# A nanobody against TusB, one side chain at a time

A tryptophan sits in a helix of TusB, the sulfurtransferase complex subunit from Oceanospirillaceae that is our target. Around it, helices and loops offer a mostly nonpolar surface with acidic residues at its margins. Every structure and binding effect here is inferred by computation, and none has been observed in an experiment.

Target sequence: MSNETLHILSKGPGSADLFSKCLMTLNENDHLLLIEDGVYWATKGVAEALDSIPCSVSLLKADLEARGVSNTLGNVVDDNEFVNLTANYKRSISWF

Starting nanobody: EVQLVESGGGLVQAGGSLRLSCVASGITIDDGALAWYRQPPGNERDWVATIIGGWTSYADSVKGRFTVSRDNAKNTLYLQMNSLEPEDTATYYCWDFDNDIWGQGTLVTVSS

The predicted pose of the binder on its target:
């Protein structure tokens, strides 16, 4: 019904256990935001599995550009949109 | 020299079961991201299932019938396939995300 939790993940594929714990916590009223090395999870090959998670996924534009990552999943957001996400959810959880 | 080797394919009657194995060498698959894909005859390779750490996800066409798992002690990824249907006929491949490595495939044929 409402925007519950913004999940912010900053670790990439080398931290698959952290990512799996985050994924198991998600529900349909949440939002997953990938930043820093976390944007590597949106690379081809895993993207199909991420389509099955119950909520929206966004990726920080600056971090995608810094790493040369082509986004195959979710919405690309700039810094202003990132601020809006943090303001529009009841709480945030950082996964680092 | 990283390798993934699939096995366990074969001919099975509709409604039957098979368990596929994917043995990894040269890497440890602990807590990694791995997937099963399949390529039906004359078609493109389709995603089947993914395991990331302890999290699993499945294509709609196989949910409830297939289970992906791993045995860290044997460095092996499994795909348990139950209630098989003729449309499950395909060559099945395992894939490792971190190294972008595919196995050679194992053929599964489901007869009606």
């Amino acid at each position: 019904m409402s925007n519950e939790t913004l999940h912010i993940l900053s670790k990439g594929p080398g931290s698959a256990d952290l990512f799996s714990k985050c994924l198991m916590t998600l529900n349909e009223n949440d939002h997953l935001l990938l930043i820093e090395d976390g944007v590597y999870w949106a690379t081809k090959g895993v993207a199909e599995a991420l389509d099955s998670i119950p909520c929206s996924v966004s990726l920080l534009k600056a971090d995608l550009e810094a790493r040369g990552v082509s986004n195959t999943l979710g919405n690309v957001v700039d810094d202003n949109e990132f601020v809006n996400l943090t303001a529009n959810y009841k709480r945030s959880i950082s996964w680092f | 020299e990283v390798q993934l080797v699939e096995s366990g394919g074969g001919l099975v009657q509709a409604g039957g079961s098979l368990r596929l194995s994917c043995v990894a060498s040269g890497i440890t698959i602990d807590d990694g991201a791995l997937a099963w894909y399949r390529q039906p005859p004359g078609n493109e390779r389709d995603w089947v299932a993914t395991i990331i750490g302890g999290w699993t996800s499945y294509a709609d066409s196989v949910k409830g019938r297939f289970t992906v798992s791993r045995d860290n002690a044997k460095n092996t990824l499994y795909l348990q396939m139950n209630s098989l249907e003729p449309e499950d006929t395909a060559t099945y491949y395992c894939w490792d995300f971190d190294n972008d490595i595919w196995g050679q495939g194992t053929l599964v044929t489901v007869s009606s």

Numbering is sequential along each chain and follows no antibody scheme. The tryptophan is target W41, which the binder meets with A33 in CDR1 and I52 in CDR2. Binder W55 lies against the helix bearing target S20, L23 and M24, while F97 in CDR3 touches target P13 and V46. Each step makes substitutions in the parent sequence, the best design so far, and is judged against it.

## The surface around target W41

Step 1, A33V in CDR1, is predicted to bind more tightly. Both alanine and valine rest against target W41, but valine's extra methyl groups plausibly fill the space beside the ring better. Binder W55 also picks up target L50. V33 enters the parent sequence.

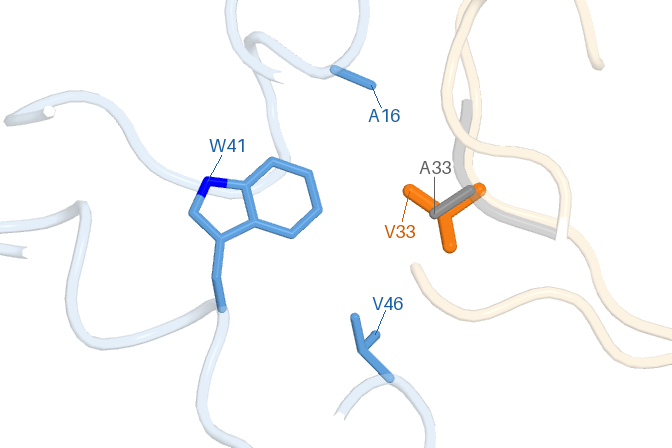
A33V beside target A16, W41 and V46, with the old side chain in gray, the new one in orange and target residues in blue. The close-ups each come from a single predicted structure, whose polar contacts are dashed; a bond that most other predictions lack is treated as absent in the text.

Step 2, F97D in CDR3, underperforms badly in silico. Phenylalanine covers target P13 and V46, whereas the aspartate variant has no reliable docked structure. A short, charged side chain probably cannot replace that nonpolar cover and would be costly to bury.

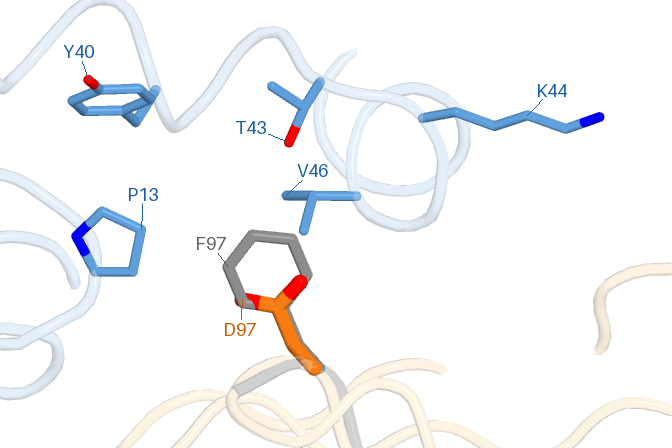
F97D, overlaid on the parent's pose, near target P13, K44 and V46.

## The helical face and its neighbors

Step 3, V33A/W55Y, is predicted to diminish binding. In CDR2, W55 bridges target S20, L23 and M24 on one side and A49, L50 and I53 on the other. Tyrosine keeps only the first group, as might be expected of a smaller ring. A33 still touches target W41, a contact that binder F97 gains and I52 loses. Because this variant also undoes step 1, we cannot assign the decline to tyrosine alone.

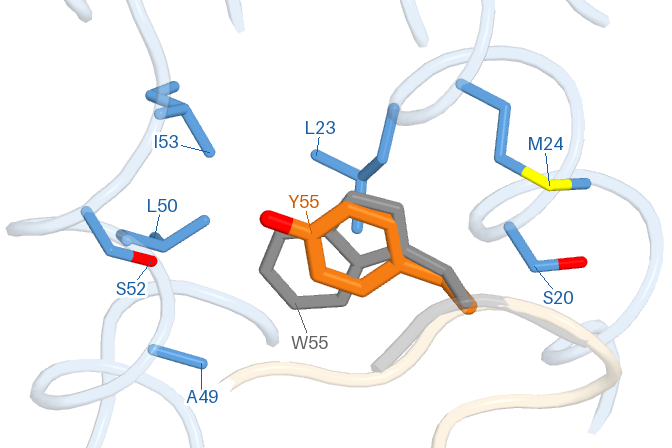
W55Y among target S20, L23, M24, A49, L50 and I53.

In step 4, W55I is predicted to destabilize the complex severely. The model can no longer place the binder with confidence. Isoleucine is hydrophobic, but it is probably too short and too differently shaped to span the surface that tryptophan's flat double ring covers.

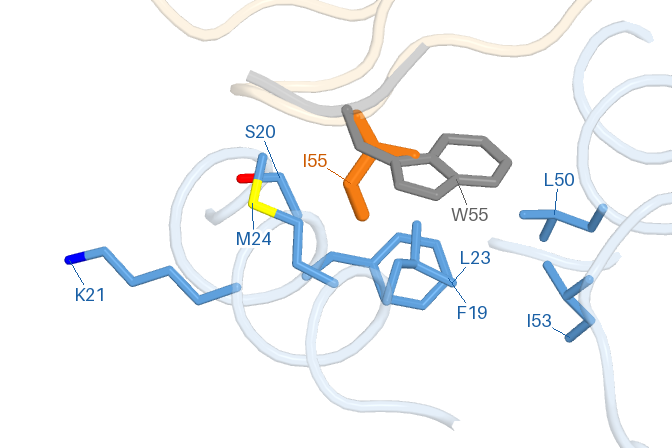
W55I, superimposed on the parent's pose, near target S20, L23 and M24.

Step 5, V33A/F97Q, is far inferior by the score. No dependable binding geometry emerges. The starting design docks with A33, so suspicion falls mainly on glutamine, whose polar amide seems a poor partner for target P13 and V46.

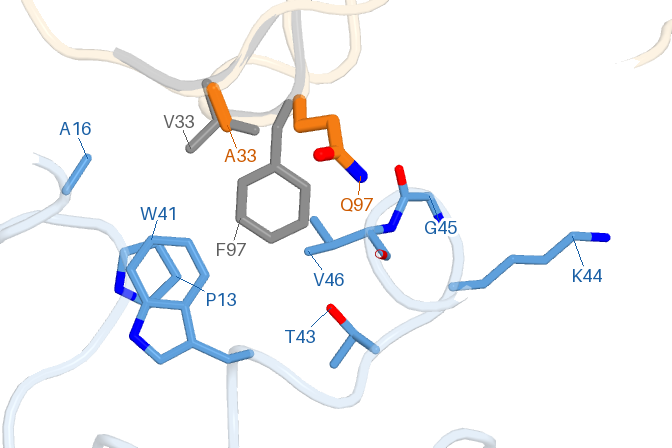
V33A/F97Q, laid onto the parent's pose, with target P13, W41 and V46.

Step 6, S57G in CDR2, leaves predicted binding about the same. Serine lies against target A49 and hydrogen-bonds to its backbone and to target S52, while glycine only grazes S52. Binder Y37 gains a hydrogen bond to target E48, but I52 loses target W41 and W55 loses target L50. The serine's bonds thus appear dispensable, perhaps because water can replace them. The parent keeps S57.

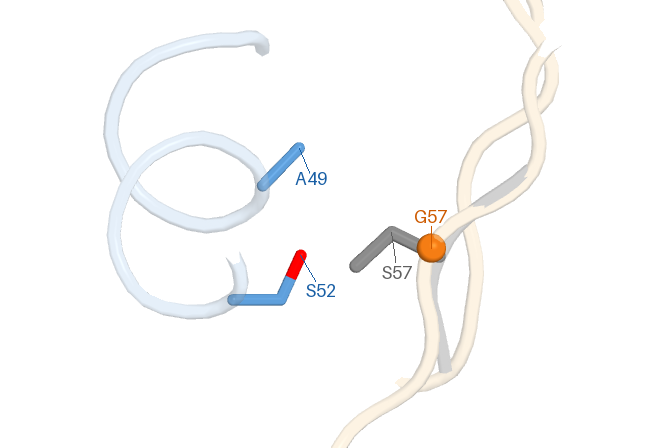
S57G next to target A49 and S52.

With S57L, step 7 is predicted to bind much more weakly. The binder's placement becomes uncertain. Since removing this side chain costs little, lost hydrogen bonds are an unlikely explanation. More probably, leucine is too bulky to fit against target A49 and S52.

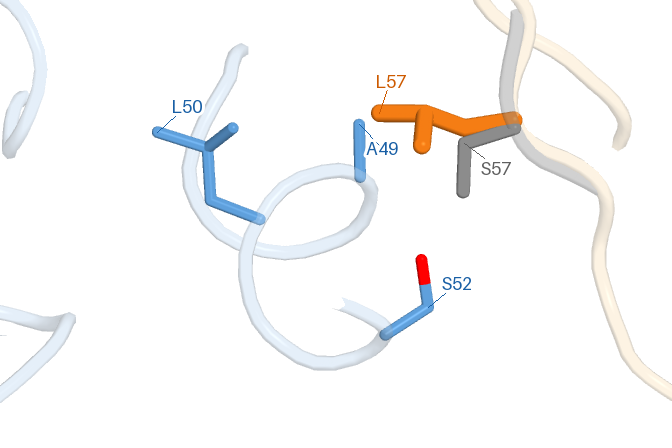
S57L, set on the parent's pose, beside target A49, L50 and S52.

Step 8, W55S/S57N, underperforms by a wide margin in silico. It yields no credible complex. Serine gives up the broad nonpolar face that meets target L23 and M24, and asparagine adds size near target A49. Either could be harmful, and this pair does not separate them.

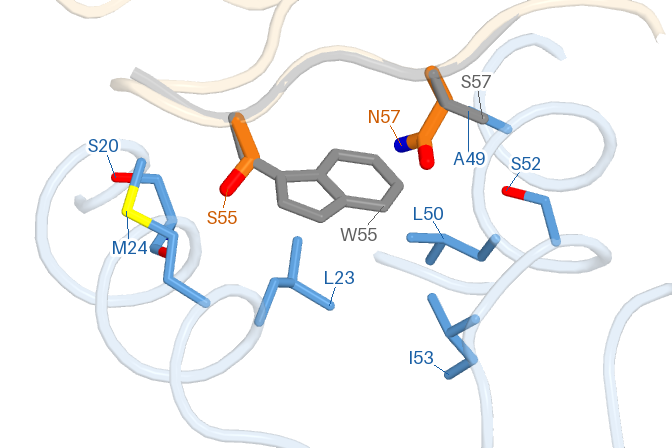
W55S/S57N, overlaid on the parent's pose, near target L23, M24, A49 and S52.

Step 9, V33G, is predicted to diminish binding sharply. The side chain that touches target W41 is gone, and the docking becomes unreliable. Valine, alanine and glycine now rank in order of size, which suggests a space that needs filling. Glycine may also loosen the binder's backbone.

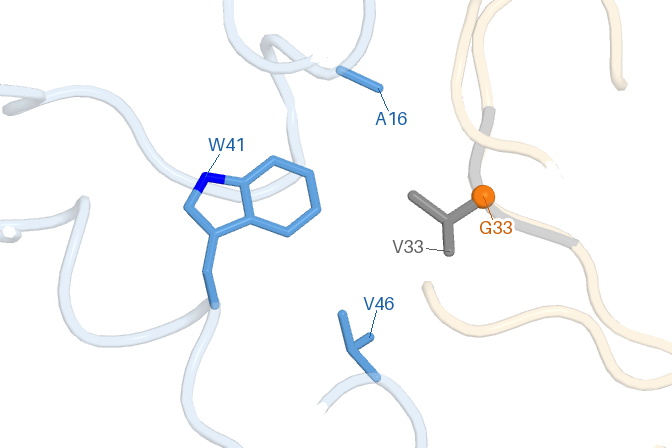
V33G, placed on the parent's pose, facing target A16, W41 and V46.

In step 10, T50F/W55L is far inferior by the score. No convincing pose is found. In the parent, T50 of CDR2 sits against target A49, where a phenyl ring may cause crowding. Leucine at 55 probably shares isoleucine's lack of reach, though its own effect is not isolated.

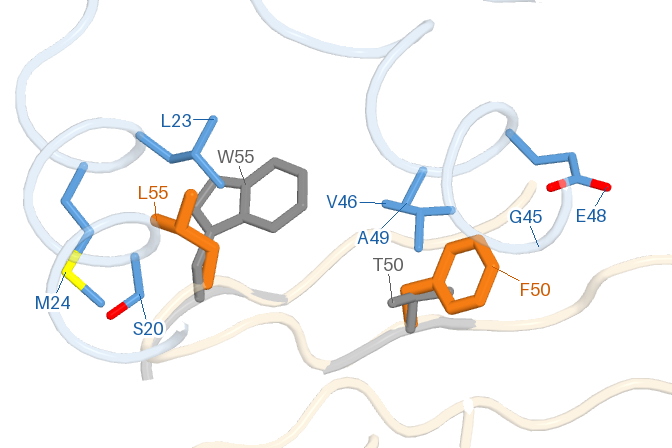
T50F/W55L, superimposed on the parent's pose, with target L23, M24, V46 and A49.

Step 11, G32S/S57P, is predicted to bind more weakly. In CDR1, G32 just brushes target A16, and serine there makes no lasting contact. P57 stays against target A49 but forms neither of S57's hydrogen bonds. Given step 6, backbone strain from gaining a proline or losing a glycine seems a likelier cause than the missing bonds.

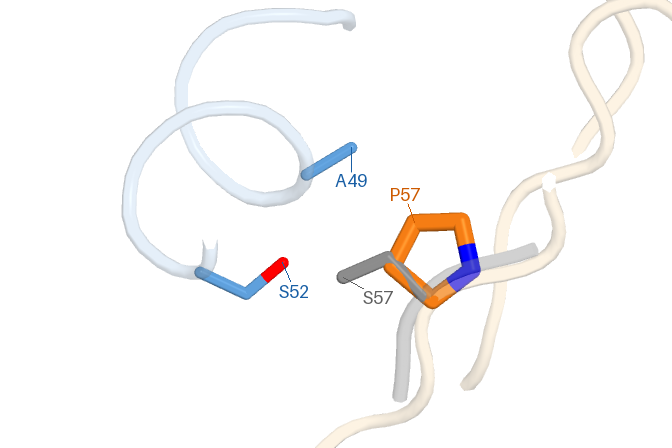
S57P alongside target A49 and S52.

Step 12, S57Y, is predicted to destabilize the complex greatly. As with leucine, the model fails to settle on a pose. Tyrosine has a hydroxyl like serine's, but carries it on a large ring, which supports the inference that room near target A49 and S52 is limited.

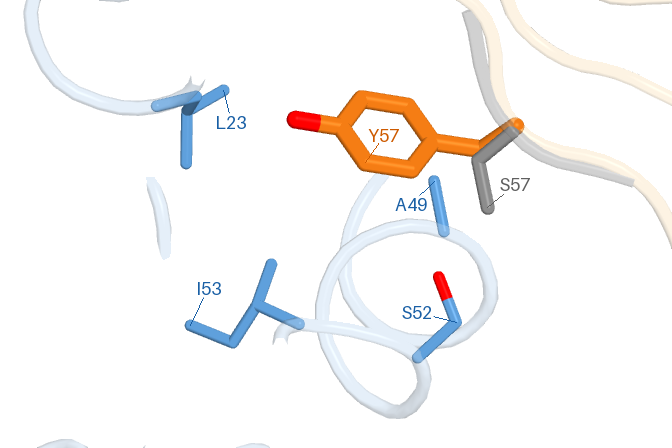
S57Y, laid onto the parent's pose, near target A49, S52 and I53.

## Along the target loops

Step 13, V33W/F97M, falls far behind the parent in silico. Both new residues are hydrophobic, yet the variant has no trustworthy docked structure. Tryptophan may overfill the space beside target W41, and flexible methionine may cover target P13 and V46 less well than a ring does. Their separate effects are unknown.

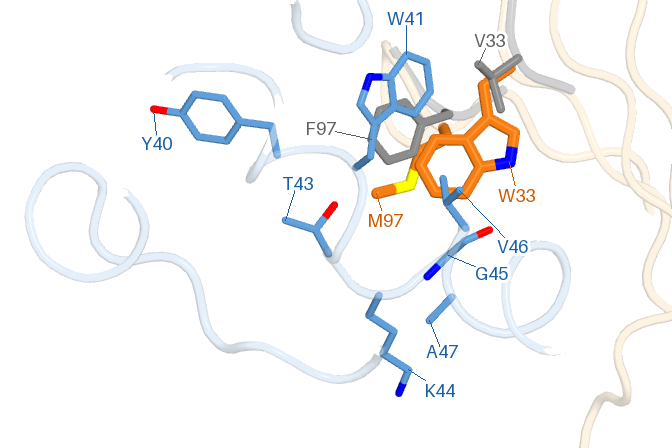
V33W/F97M, set on the parent's pose, near target W41, K44 and V46.

In step 14, T50H is inferior by the score. Histidine trades threonine's contact with target A49 for one with V46 and a hydrogen bond to the backbone of target G45. Binder G54 also gains a backbone hydrogen bond to target S20. However, binder W47 loses target A49, S57 loses its bond to the A49 backbone, and W55 loses target L50. The larger ring seems to shift the binder away from A49, at a cost that the new bonds do not repay.

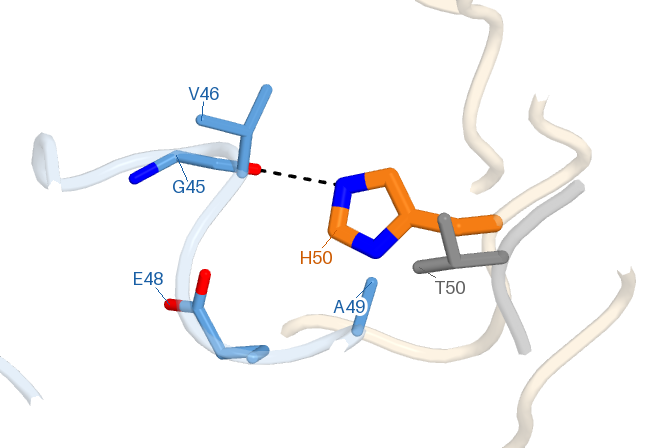
T50H with target G45, V46, E48 and A49.

Step 15, D98L in CDR3, is predicted to boost binding. The contacts do not explain why: aspartate scarcely reaches target P13, leucine has no consistent partner, and binder W55 loses target I53. Removing a negative charge may help against a site that carries D17 and E48, or the substitution may alter the loop's shape. L98 joins V33 in the parent sequence.

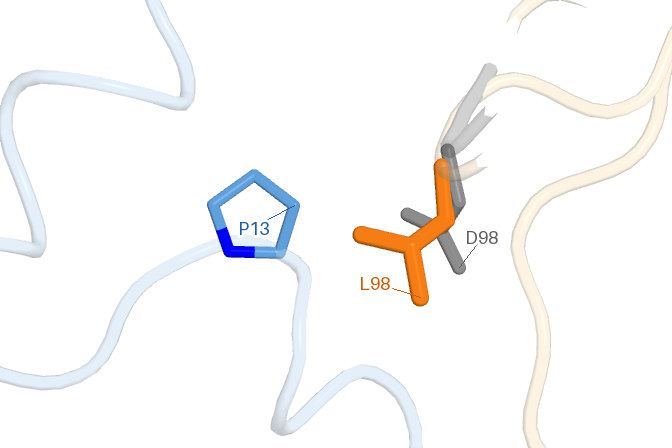
D98L near target P13.

## CDR2 against the target helices

Step 16, W55V, is predicted to bind far more weakly. The parent's tryptophan reaches target S20, L23, M24, A49 and L50, while the valine variant cannot be placed reliably. Together with W55I, this suggests that the position needs a broad surface as well as hydrophobicity.

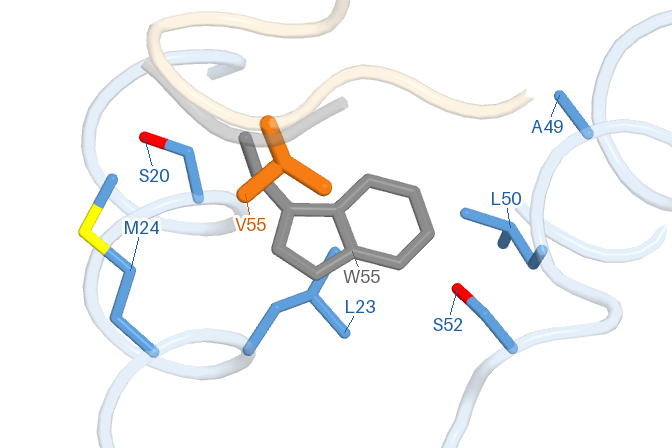
W55V, overlaid on the parent's pose, near target S20, L23, M24 and A49.

Step 17, I52R/G53S, is predicted to diminish binding drastically. No well-defined complex results. In the parent, I52 nestles against target A16 and W41, and G53 lightly touches target A16, D17 and S20. Arginine would bring a long, charged side chain into a nonpolar spot, a plausible cause, although serine may contribute too.

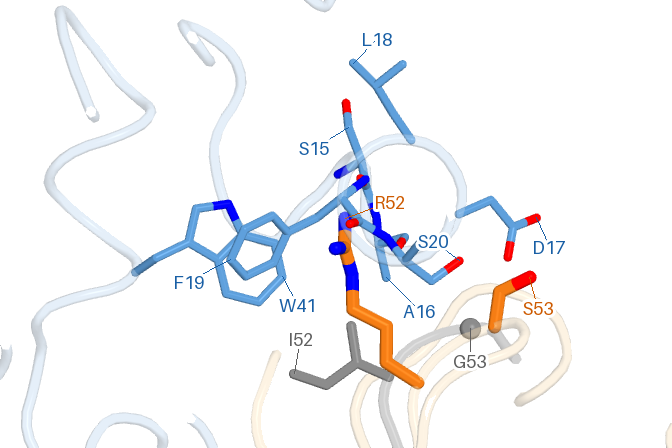
I52R/G53S, superimposed on the parent's pose, with target A16, D17, S20 and W41.

Step 18, G53A/D100Q, outperforms the parent in silico. Alanine turns glycine's glancing approach into packing against target A16 and D17. Position 100 in CDR3 has no steady contact before or after, but it sheds another negative charge. Binder Y37 gains packing on target G45 and a hydrogen bond to E48, and binder T50 now bonds to the G45 backbone. Meanwhile, binder D31 draws away from the like-charged target D17, and W55 loses target L50. Better fit and less repulsion may both help, so neither substitution takes sole credit. Both are carried forward.

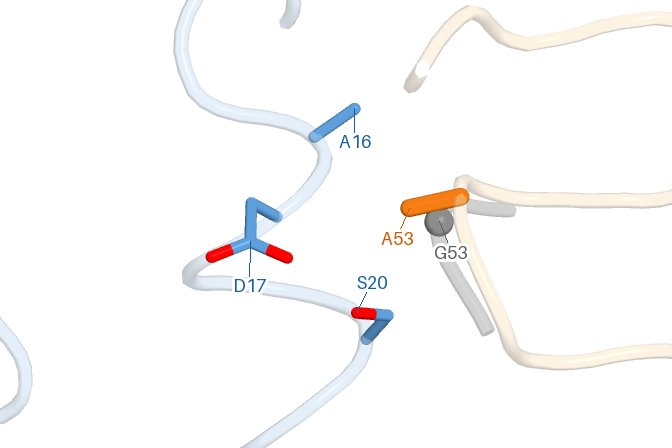
G53A beside target A16, D17 and S20.

In step 19, I52M is predicted to destabilize the complex substantially. Isoleucine sits among target A16, F19, W41 and V46, but with methionine the pose is no longer dependable. The two are similar in size and both nonpolar, so isoleucine's compact, branched shape is probably what suits this spot.

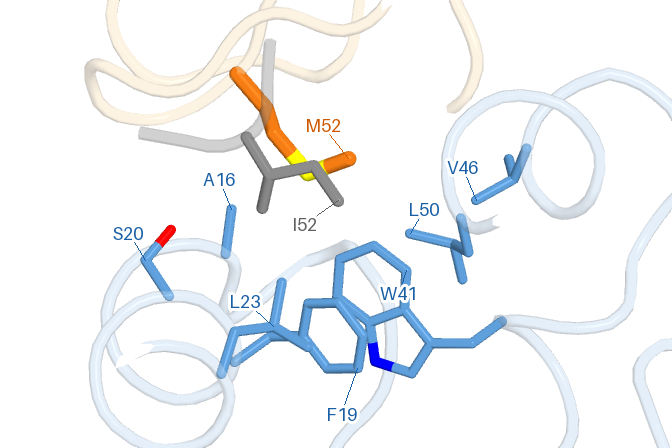
I52M, placed on the parent's pose, among target A16, F19, W41 and V46.

## The complex as a whole

The best design is the parent sequence from step 18, carrying A33V/G53A/D98L/D100Q. It is predicted to bind much more tightly than the starting nanobody, although confidence in its modelled interface is only moderate.

Final nanobody: EVQLVESGGGLVQAGGSLRLSCVASGITIDDGVLAWYRQPPGNERDWVATIIAGWTSYADSVKGRFTVSRDNAKNTLYLQMNSLEPEDTATYYCWDFLNQIWGQGTLVTVSS

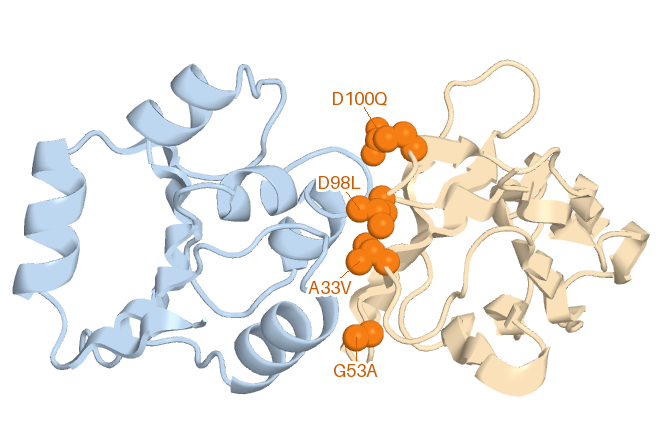
The whole final complex, with the target in pale blue, the binder in pale orange and the side chains that differ from the start as orange spheres.

## What TusB wants from a binder

The predictions favor a closely fitted nonpolar core around target W41. Binder V33 supplies a small branched side chain against that ring, and I52 fits among target A16, F19, W41 and V46. Aromatic residues flank this core: W55 stretches from target S20, L23 and M24 to A49 and I53, while F97 covers target P13, W41, K44 and V46.

Around the core, the models favor small residues, with threonine at 50 and serine or glycine at 57, both near target A49. Alanine at 53 accompanies a gain, though only in combination with D100Q. Neutral residues at 98 and 100 also appear suitable, with direct evidence only for L98, which reaches target P13 in the final model. Framework residues Y37, W47 and W102 line the target's K44 to A49 stretch, but their importance is untested.

The predictions argue against shrinking W55, stripping the side chain from position 33, replacing I52 even with methionine, putting polar residues at 97, and adding bulk at 50 or 57. On this surface, they appear to reward a good fit more than an extra hydrogen bond.